# Designing a minibinder against Immunity protein 26

The target was Immunity protein 26 from Pseudomonadota, possibly a single domain of the full protein.

Target sequence: MNGARVTKNGSSRRQAPRAGDVFAIPLRARGYGFGRLLYLDGRWRLAEFFACFRKTPEFSNDILEAHRAMPVHNIVTLPIESGDWPVVARNTDVSSIDLESLKFYRGLKGARSSVELNGTSEAITEQAAANMASSMPQFPEYISDVLFEKLDELGITNAD

The starting binder was an 85-residue miniprotein that faced the target mainly with its first two helices.

Starting binder: MDPRERRDILEEFRDFFKDAVRNADKVRPEDFLSGLQSHGHSLKRYGFNEELEELKNARTMEEALKVALKVIKKIEEILEREERR

Modelled complex:
Amino acid sequence: MNGARVTKNGSSRRQAPRAGDVFAIPLRARGYGFGRLLYLDGRWRLAEFFACFRKTPEFSNDILEAHRAMPVHNIVTLPIESGDWPVVARNTDVSSIDLESLKFYRGLKGARSSVELNGTSEAITEQAAANMASSMPQFPEYISDVLFEKLDELGITNAD
Amino acid sequence: MDPRERRDILEEFRDFFKDAVRNADKVRPEDFLSGLQSHGHSLKRYGFNEELEELKNARTMEEALKVALKVIKKIEEILEREERR
Repeated sequence: MNGARVTKNGSSRRQAPRAGDVFAIPLRARGYGFGRLLYLDGRWRLAEFFACFRKTPEFSNDILEAHRAMPVHNIVTLPIESGDWPVVARNTDVSSIDLESLKFYRGLKGARSSVELNGTSEAITEQAAANMASSMPQFPEYISDVLFEKLDELGITNAD
Repeated sequence: MDPRERRDILEEFRDFFKDAVRNADKVRPEDFLSGLQSHGHSLKRYGFNEELEELKNARTMEEALKVALKVIKKIEEILEREERR
């Protein structure tokens, strides 16, 4: 069992991010979205993001049953470490997720390639790249903005 | 910031800029400039404000390439100073 919470003794106290961590993302001062860390190895810090929105940063199992709001992203994990994106559950089961099938694009328009977790890379068209997230780590502001936009498109950002 | 994550991010930017320079002949100048500029916000966080300003002022592929090479060199100096593990 590895579900210890960050103590209130220090808001700056941190725990290392781990695969299976579910975290809450404050969105536009209106509530919280949720993500889960899937894979942390080398320069990869991959997360999925759920199509749900809550008034409080509290975990419930139905979060894990929601559809995904956006593709898996490589992210900067600093806000998870700082507690700005609080971890609300640990040790959730990520074994069913097919990490080996994930592809990300790299490079500039006109010279894109795909990258897989095993290092496989090949040149791709702009059309193929349009279906992929970038392999570059995405910063918290971008993640928050894109997630909120996706949830808003789904009509769920006004719940309660 | 976690020193390991900072190093990983800098290595990603270094690799991005190296790939851009390597493939510059395949990329239209406007796509080259806009692609390098799109990472400008992130570069401000790591002390590259001067280079970001130079990118904003670049008008030719040659000028943009010079800035990209400066960014790569500066990242490599930072990474070397921090010693490898």

The target's site combined a hydrophobic loop stretch (Met136, Pro137, Phe139), a loop bearing Leu108 and Lys109, and a region around Arg43, Arg45, Val76 and Thr77. All structures and binding outcomes here were computed, and none was measured in an assay.

## 1. Ser42→Gly

Ser42→Gly, in the binder's second helix, gave a predicted gain. Serine had rested against target Phe139, whereas glycine only grazed it, and binder His39 lost contact with target Met136. Removing the side chain may have eased crowding, but the contacts alone did not explain the gain. Gly42 entered the running best.

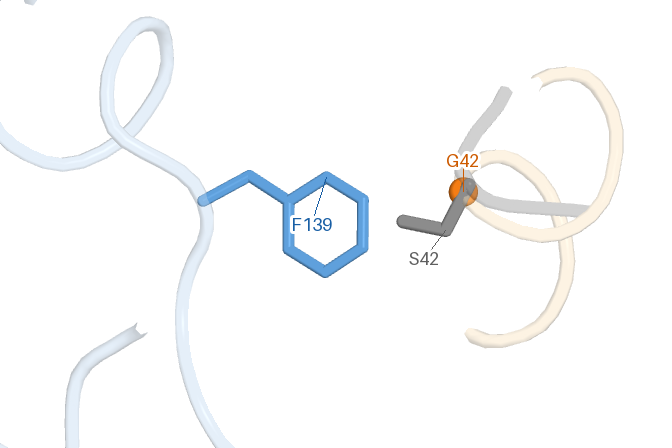
Binder Ser42→Gly beside target Phe139, with the old side chain in gray, the new in orange and target residues in blue. Only one of the repeated predictions is pictured each time, with dashes for its possible hydrogen bonds; the discussion ignores those that don't recur across predictions.

## 2. Glu5→Thr and Asp19→Trp

With Glu5→Thr and Asp19→Trp, both in the first helix, the candidate scored far below the running best. It could not be placed confidently on the target. Glu5 had formed a salt bridge with target Arg45 and hydrogen bonds with Thr77, while Asp19 had been peripheral. Short, uncharged threonine probably could not replace that network, although the bulky tryptophan may also have interfered. Neither was kept.

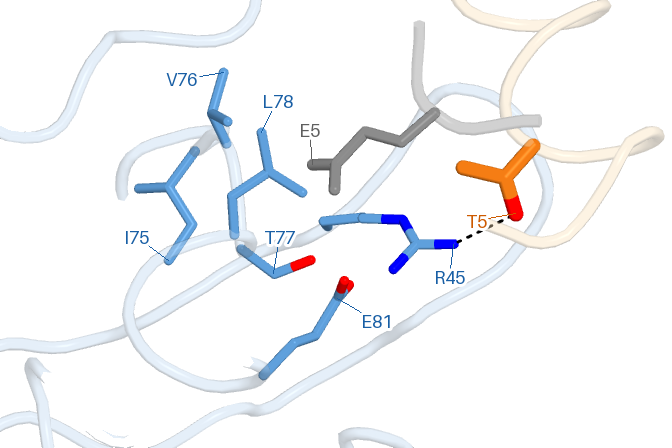
Binder Glu5→Thr with target Arg45, Val76, Thr77 and their neighbors.

## 3. Asp15→Glu and Gly42→Ser

Asp15→Glu and Gly42→Ser together brought a large predicted loss. Asp15 had paired with target Arg43, but the longer glutamate found no stable partner, and binder Glu11 also lost its salt bridge to that arginine. Ser42 only brushed target Phe139. Restoring serine undid the earlier gain, and disturbed charge pairing may have deepened the loss. Both were discarded.

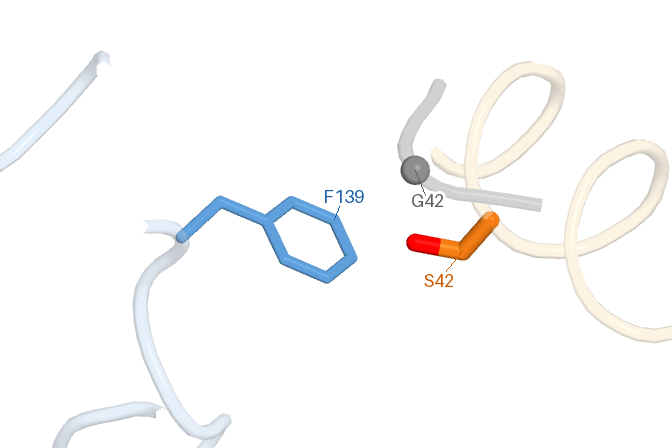
Binder Gly42→Ser beside target Phe139.

## 4. Asp2→Glu

Asp2→Glu left predicted binding essentially unchanged. Either acid, in the binder's N-terminal loop, lay near the like charge of target Glu81, so the longer side chain offered no new partnership. The running best stood.

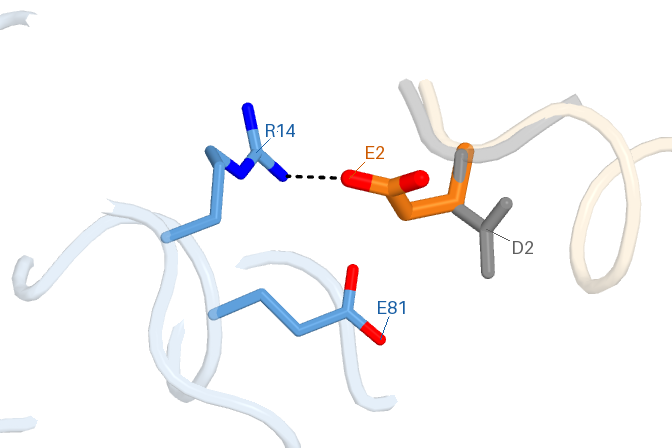
Binder Asp2→Glu with target Arg14 and Glu81.

## 5. Asp31→Glu and Leu36→Met

The candidate carrying Asp31→Glu and Leu36→Met, both in the second helix, came out behind in the prediction. Glu31 kept contact with target Lys109 and added a salt bridge, while Met36, like leucine, hardly reached target Leu108. These contacts did not account for the loss, though exposed salt bridges often contribute little because water competes for both charges. Neither change was retained.

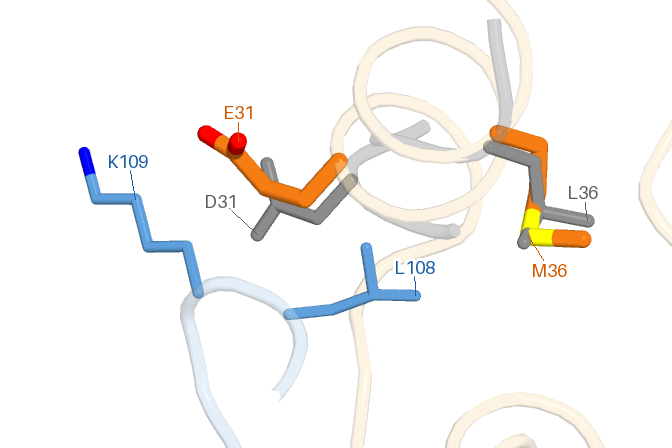
Binder Asp31→Glu and Leu36→Met with target Leu108 and Lys109.

## 6. Asp19→Glu

After Asp19→Glu, the candidate scored about level with the running best. Aspartate had skimmed target Arg106 and Gly107, whereas glutamate reached far enough to form a salt bridge with Arg106. Binder Glu11 also gained a backbone hydrogen bond to target Arg43. These additions apparently mattered little, and Asp19 stayed.

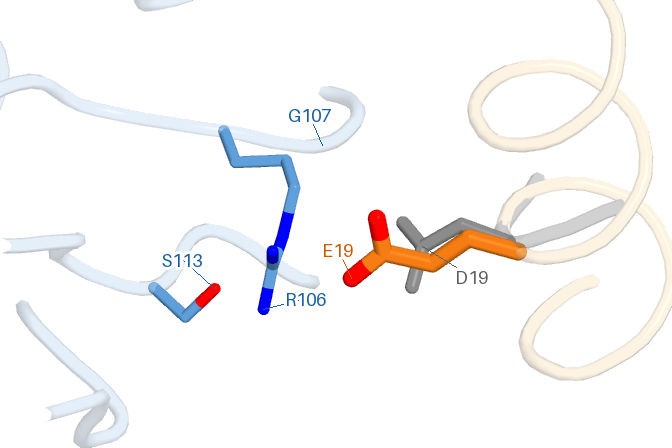
Binder Asp19→Glu with target Arg106, Gly107 and Ser113.

## 7. Asp31→Phe and Tyr46→Leu

Predicted binding was improved by Asp31→Phe and Tyr46→Leu in the second helix. Phe31 lay against target Lys109, whose long hydrocarbon stem can suit an aromatic ring. Leu46 gave up the tyrosine's contact with target Phe139, but binder Ile9, Phe16 and His39 gained contacts with target Pro137, Gly107 and Met136, respectively. The helices may have settled more closely onto the site. The credit could not be divided, and both changes were carried forward.

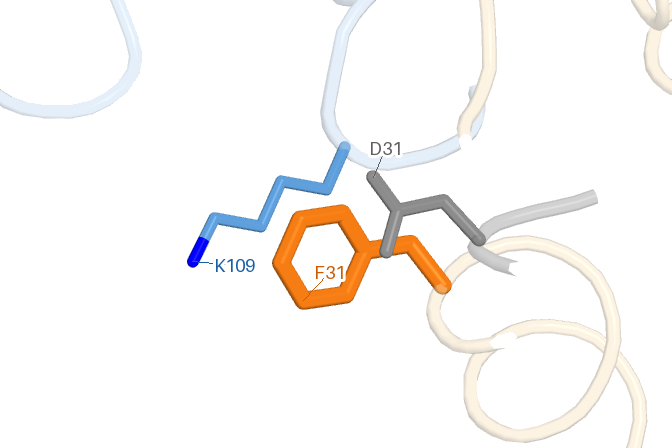
Binder Asp31→Phe beside target Lys109.

## 8. Asp2→Glu, Ile9→Val and Glu12→Ala

Combining Asp2→Glu, Ile9→Val and Glu12→Ala produced a candidate expected to be a stronger binder. In the first helix, Val9 kept target Pro137 and Phe139 but released Val76, while Ala12 kept Pro137 and surrendered a salt bridge to Arg43. Binder Met1 now met target Val76 and Phe139.

Glu2 sat near target Glu81 and had made no difference alone on an earlier design. The smaller side chains at 9 and 12 were therefore the likelier contributors, perhaps fitting this hydrophobic surface better. All three changes joined the running best.

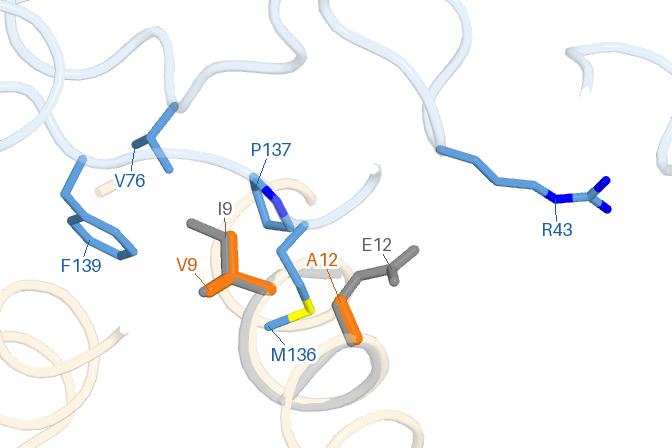
Binder Ile9→Val and Glu12→Ala with target Arg43, Val76, Met136, Pro137 and Phe139.

## 9. Asp19→Glu and Ala20→Tyr

Asp19→Glu with Ala20→Tyr sharply reduced predicted binding. Glu19 again paired with target Arg106, and Tyr20 touched Leu108 as alanine had. Farther away, binder Phe13 lost target Phe139 and binder His41 lost target Tyr142. Since Glu19 had been neutral earlier, the large tyrosine plausibly shifted the binder out of place. The pair was dropped.

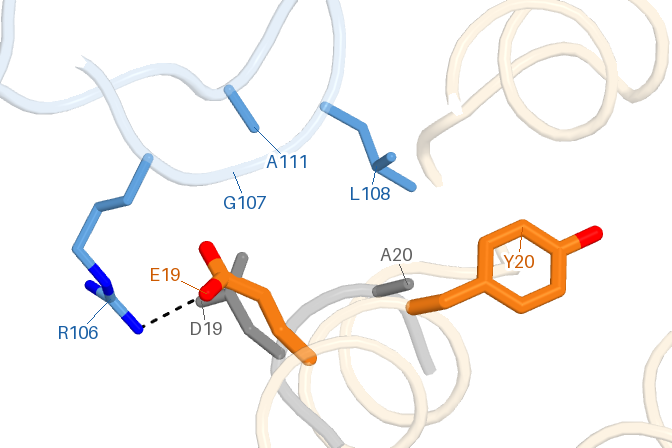
Binder Asp19→Glu and Ala20→Tyr with target Arg106, Gly107, Leu108 and Ala111.

## 10. Met1→His, Glu5→Met and Phe16→Val

A large predicted loss followed Met1→His, Glu5→Met and Phe16→Val. His1 traded target Val76 and Phe139 for Leu78. Met5 still touched target Arg45, Val76 and Thr77, but lacked glutamate's salt bridge and hydrogen bonds. The shorter Val16 kept target Met136 and lost Leu108. Any of these could have contributed, and none was kept.

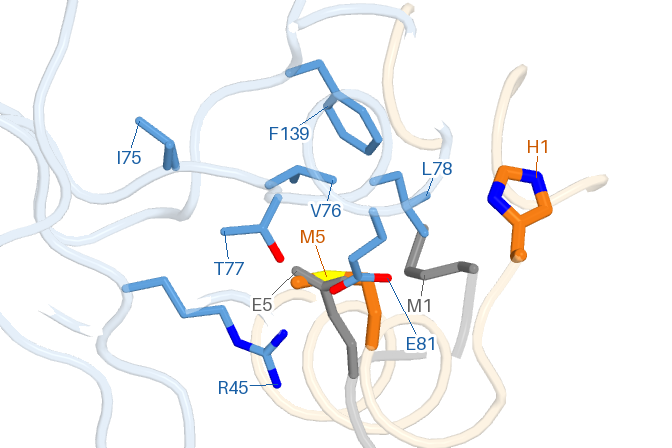
Binder Glu5→Met and Met1→His with target Arg45, Val76, Thr77, Leu78, Phe139 and nearby residues.

## 11. Glu5→Trp

Glu5→Trp alone was expected to give a weaker binder. Tryptophan lay against target Val76, Leu78 and Phe139, but the polar links to Arg45 and Thr77 vanished, as did binder Met1's contacts with Val76 and Phe139. This isolated change suggested that hydrophobic bulk could not substitute for a well-placed carboxylate. Glu5 remained.

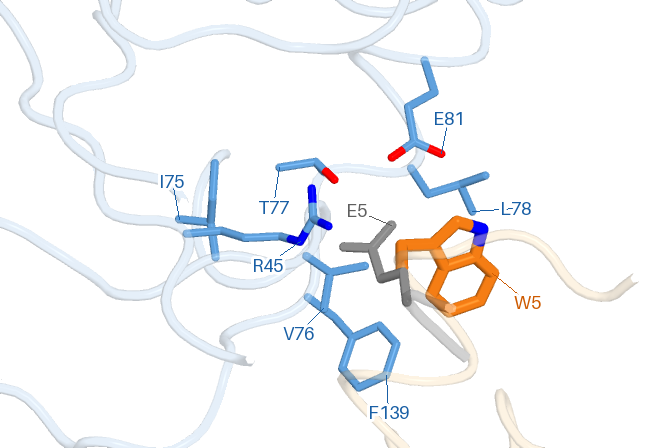
Binder Glu5→Trp with target Arg45, Val76, Thr77, Leu78, Phe139 and nearby residues.

## 12. Arg4→Glu and Phe16→Tyr

Arg4→Glu and Phe16→Tyr, in the first helix, made no appreciable difference to predicted binding. Position 4 only grazed target Arg45 with either charge. Tyr16 preserved the ring's contacts with target Leu108 and Met136 and added Gly107, suggesting that either aromatic residue could serve. The running best was left as it was.

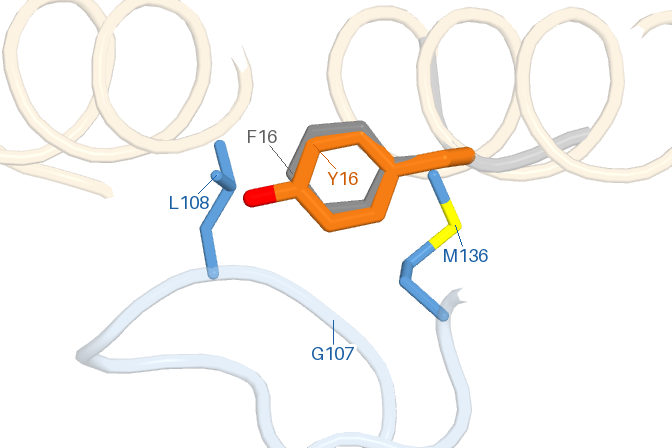
Binder Phe16→Tyr with target Gly107, Leu108 and Met136.

## 13. Arg45→His

With the binder's own Arg45→His, in the second helix, predicted binding held steady. Histidine maintained contact with target Phe139 and replaced the salt bridge to Glu141 with a hydrogen bond. A full positive charge seemed unnecessary there, but arginine was retained.

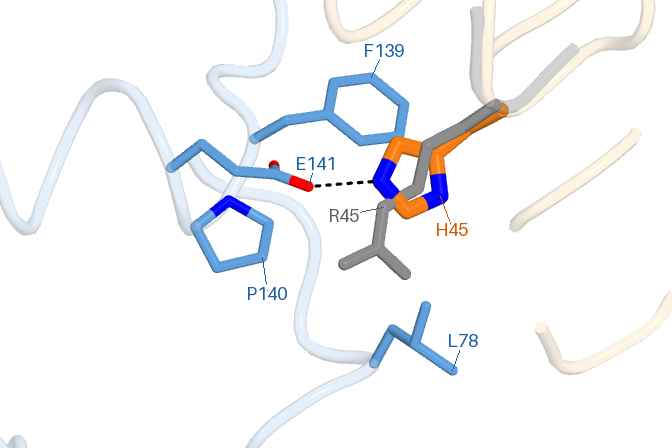
Binder Arg45→His with target Leu78, Phe139, Pro140 and Glu141.

## 14. Phe13→Met, Asn23→Asp and Phe32→Asp

The combination of Phe13→Met, Asn23→Asp and Phe32→Asp scored below the running best. Phe13 had bridged target Met136 and Phe139, whereas methionine scarcely reached Met136. Asp23 still touched target Ala111, but Asp32 lost the phenylalanine's contact with Leu108, and binder Val27 and Phe31 also slipped from their partners. Reduced hydrophobic cover was a plausible cause, though no single change could be blamed. All were set aside.

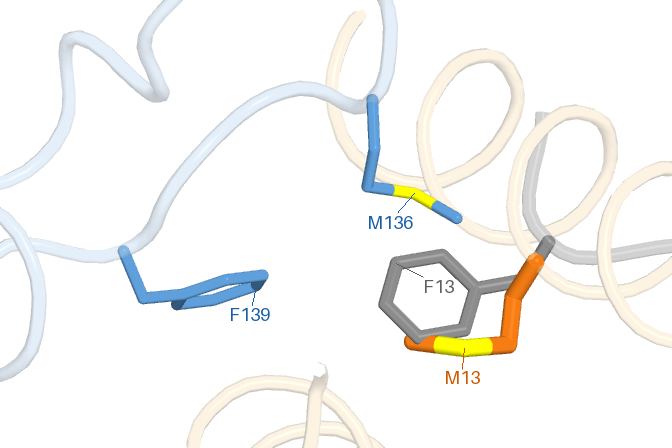
Binder Phe13→Met with target Met136 and Phe139.

## 15. Phe31→Arg and Leu36→Asn

Phe31→Arg and Leu36→Asn resulted in a predicted loss. Arg31 made only glancing contact with target Leu108 and Lys109, whose positive charge may have repelled it. Asn36 brushed target Tyr105 instead of Leu108, and losing leucine might also have loosened the binder's own packing. Neither change was adopted.

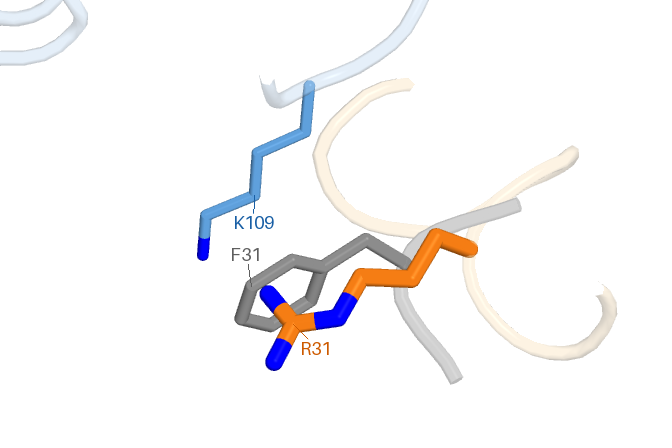
Binder Phe31→Arg beside target Lys109.

## What the target wants from a binder

The overall best was candidate 8, carrying Asp2→Glu, Ile9→Val, Glu12→Ala, Asp31→Phe, Ser42→Gly and Tyr46→Leu. It came out far ahead of the start in the prediction, with a confidently modelled interface.

Final binder: MEPRERRDVLEAFRDFFKDAVRNADKVRPEFFLSGLQSHGHGLKRLGFNEELEELKNARTMEEALKVALKVIKKIEEILEREERR

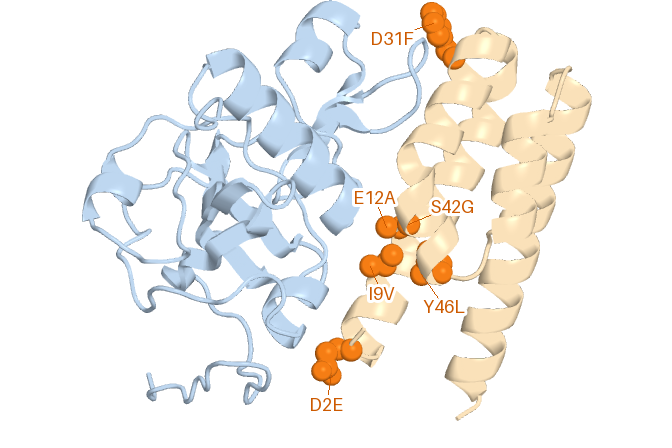
The final complex, with the target pale blue, the binder pale orange and side chains that differ from the start as orange spheres.

The predictions favored glutamate at binder position 5, bonded to target Arg45 and Thr77, with Asp8 also pairing with that arginine. They favored hydrophobic cover for target Met136, Pro137, Phe139 and Leu108, supplied by Phe13, an aromatic ring at 16 and Phe32, with Phe31 against target Lys109. Compact residues suited binder positions 9, 12, 20 and 42, while arginine or histidine at 45 served target Glu141. Apart from positions 5, 42 and 45, these preferences were inferred from combined changes.

The predictions argued against replacing Glu5 and, less directly, against bulk at 20, lengthening Asp15, or placing charges at 31 and 32. Extra salt bridges to target Arg106 or Lys109 came with no predicted benefit.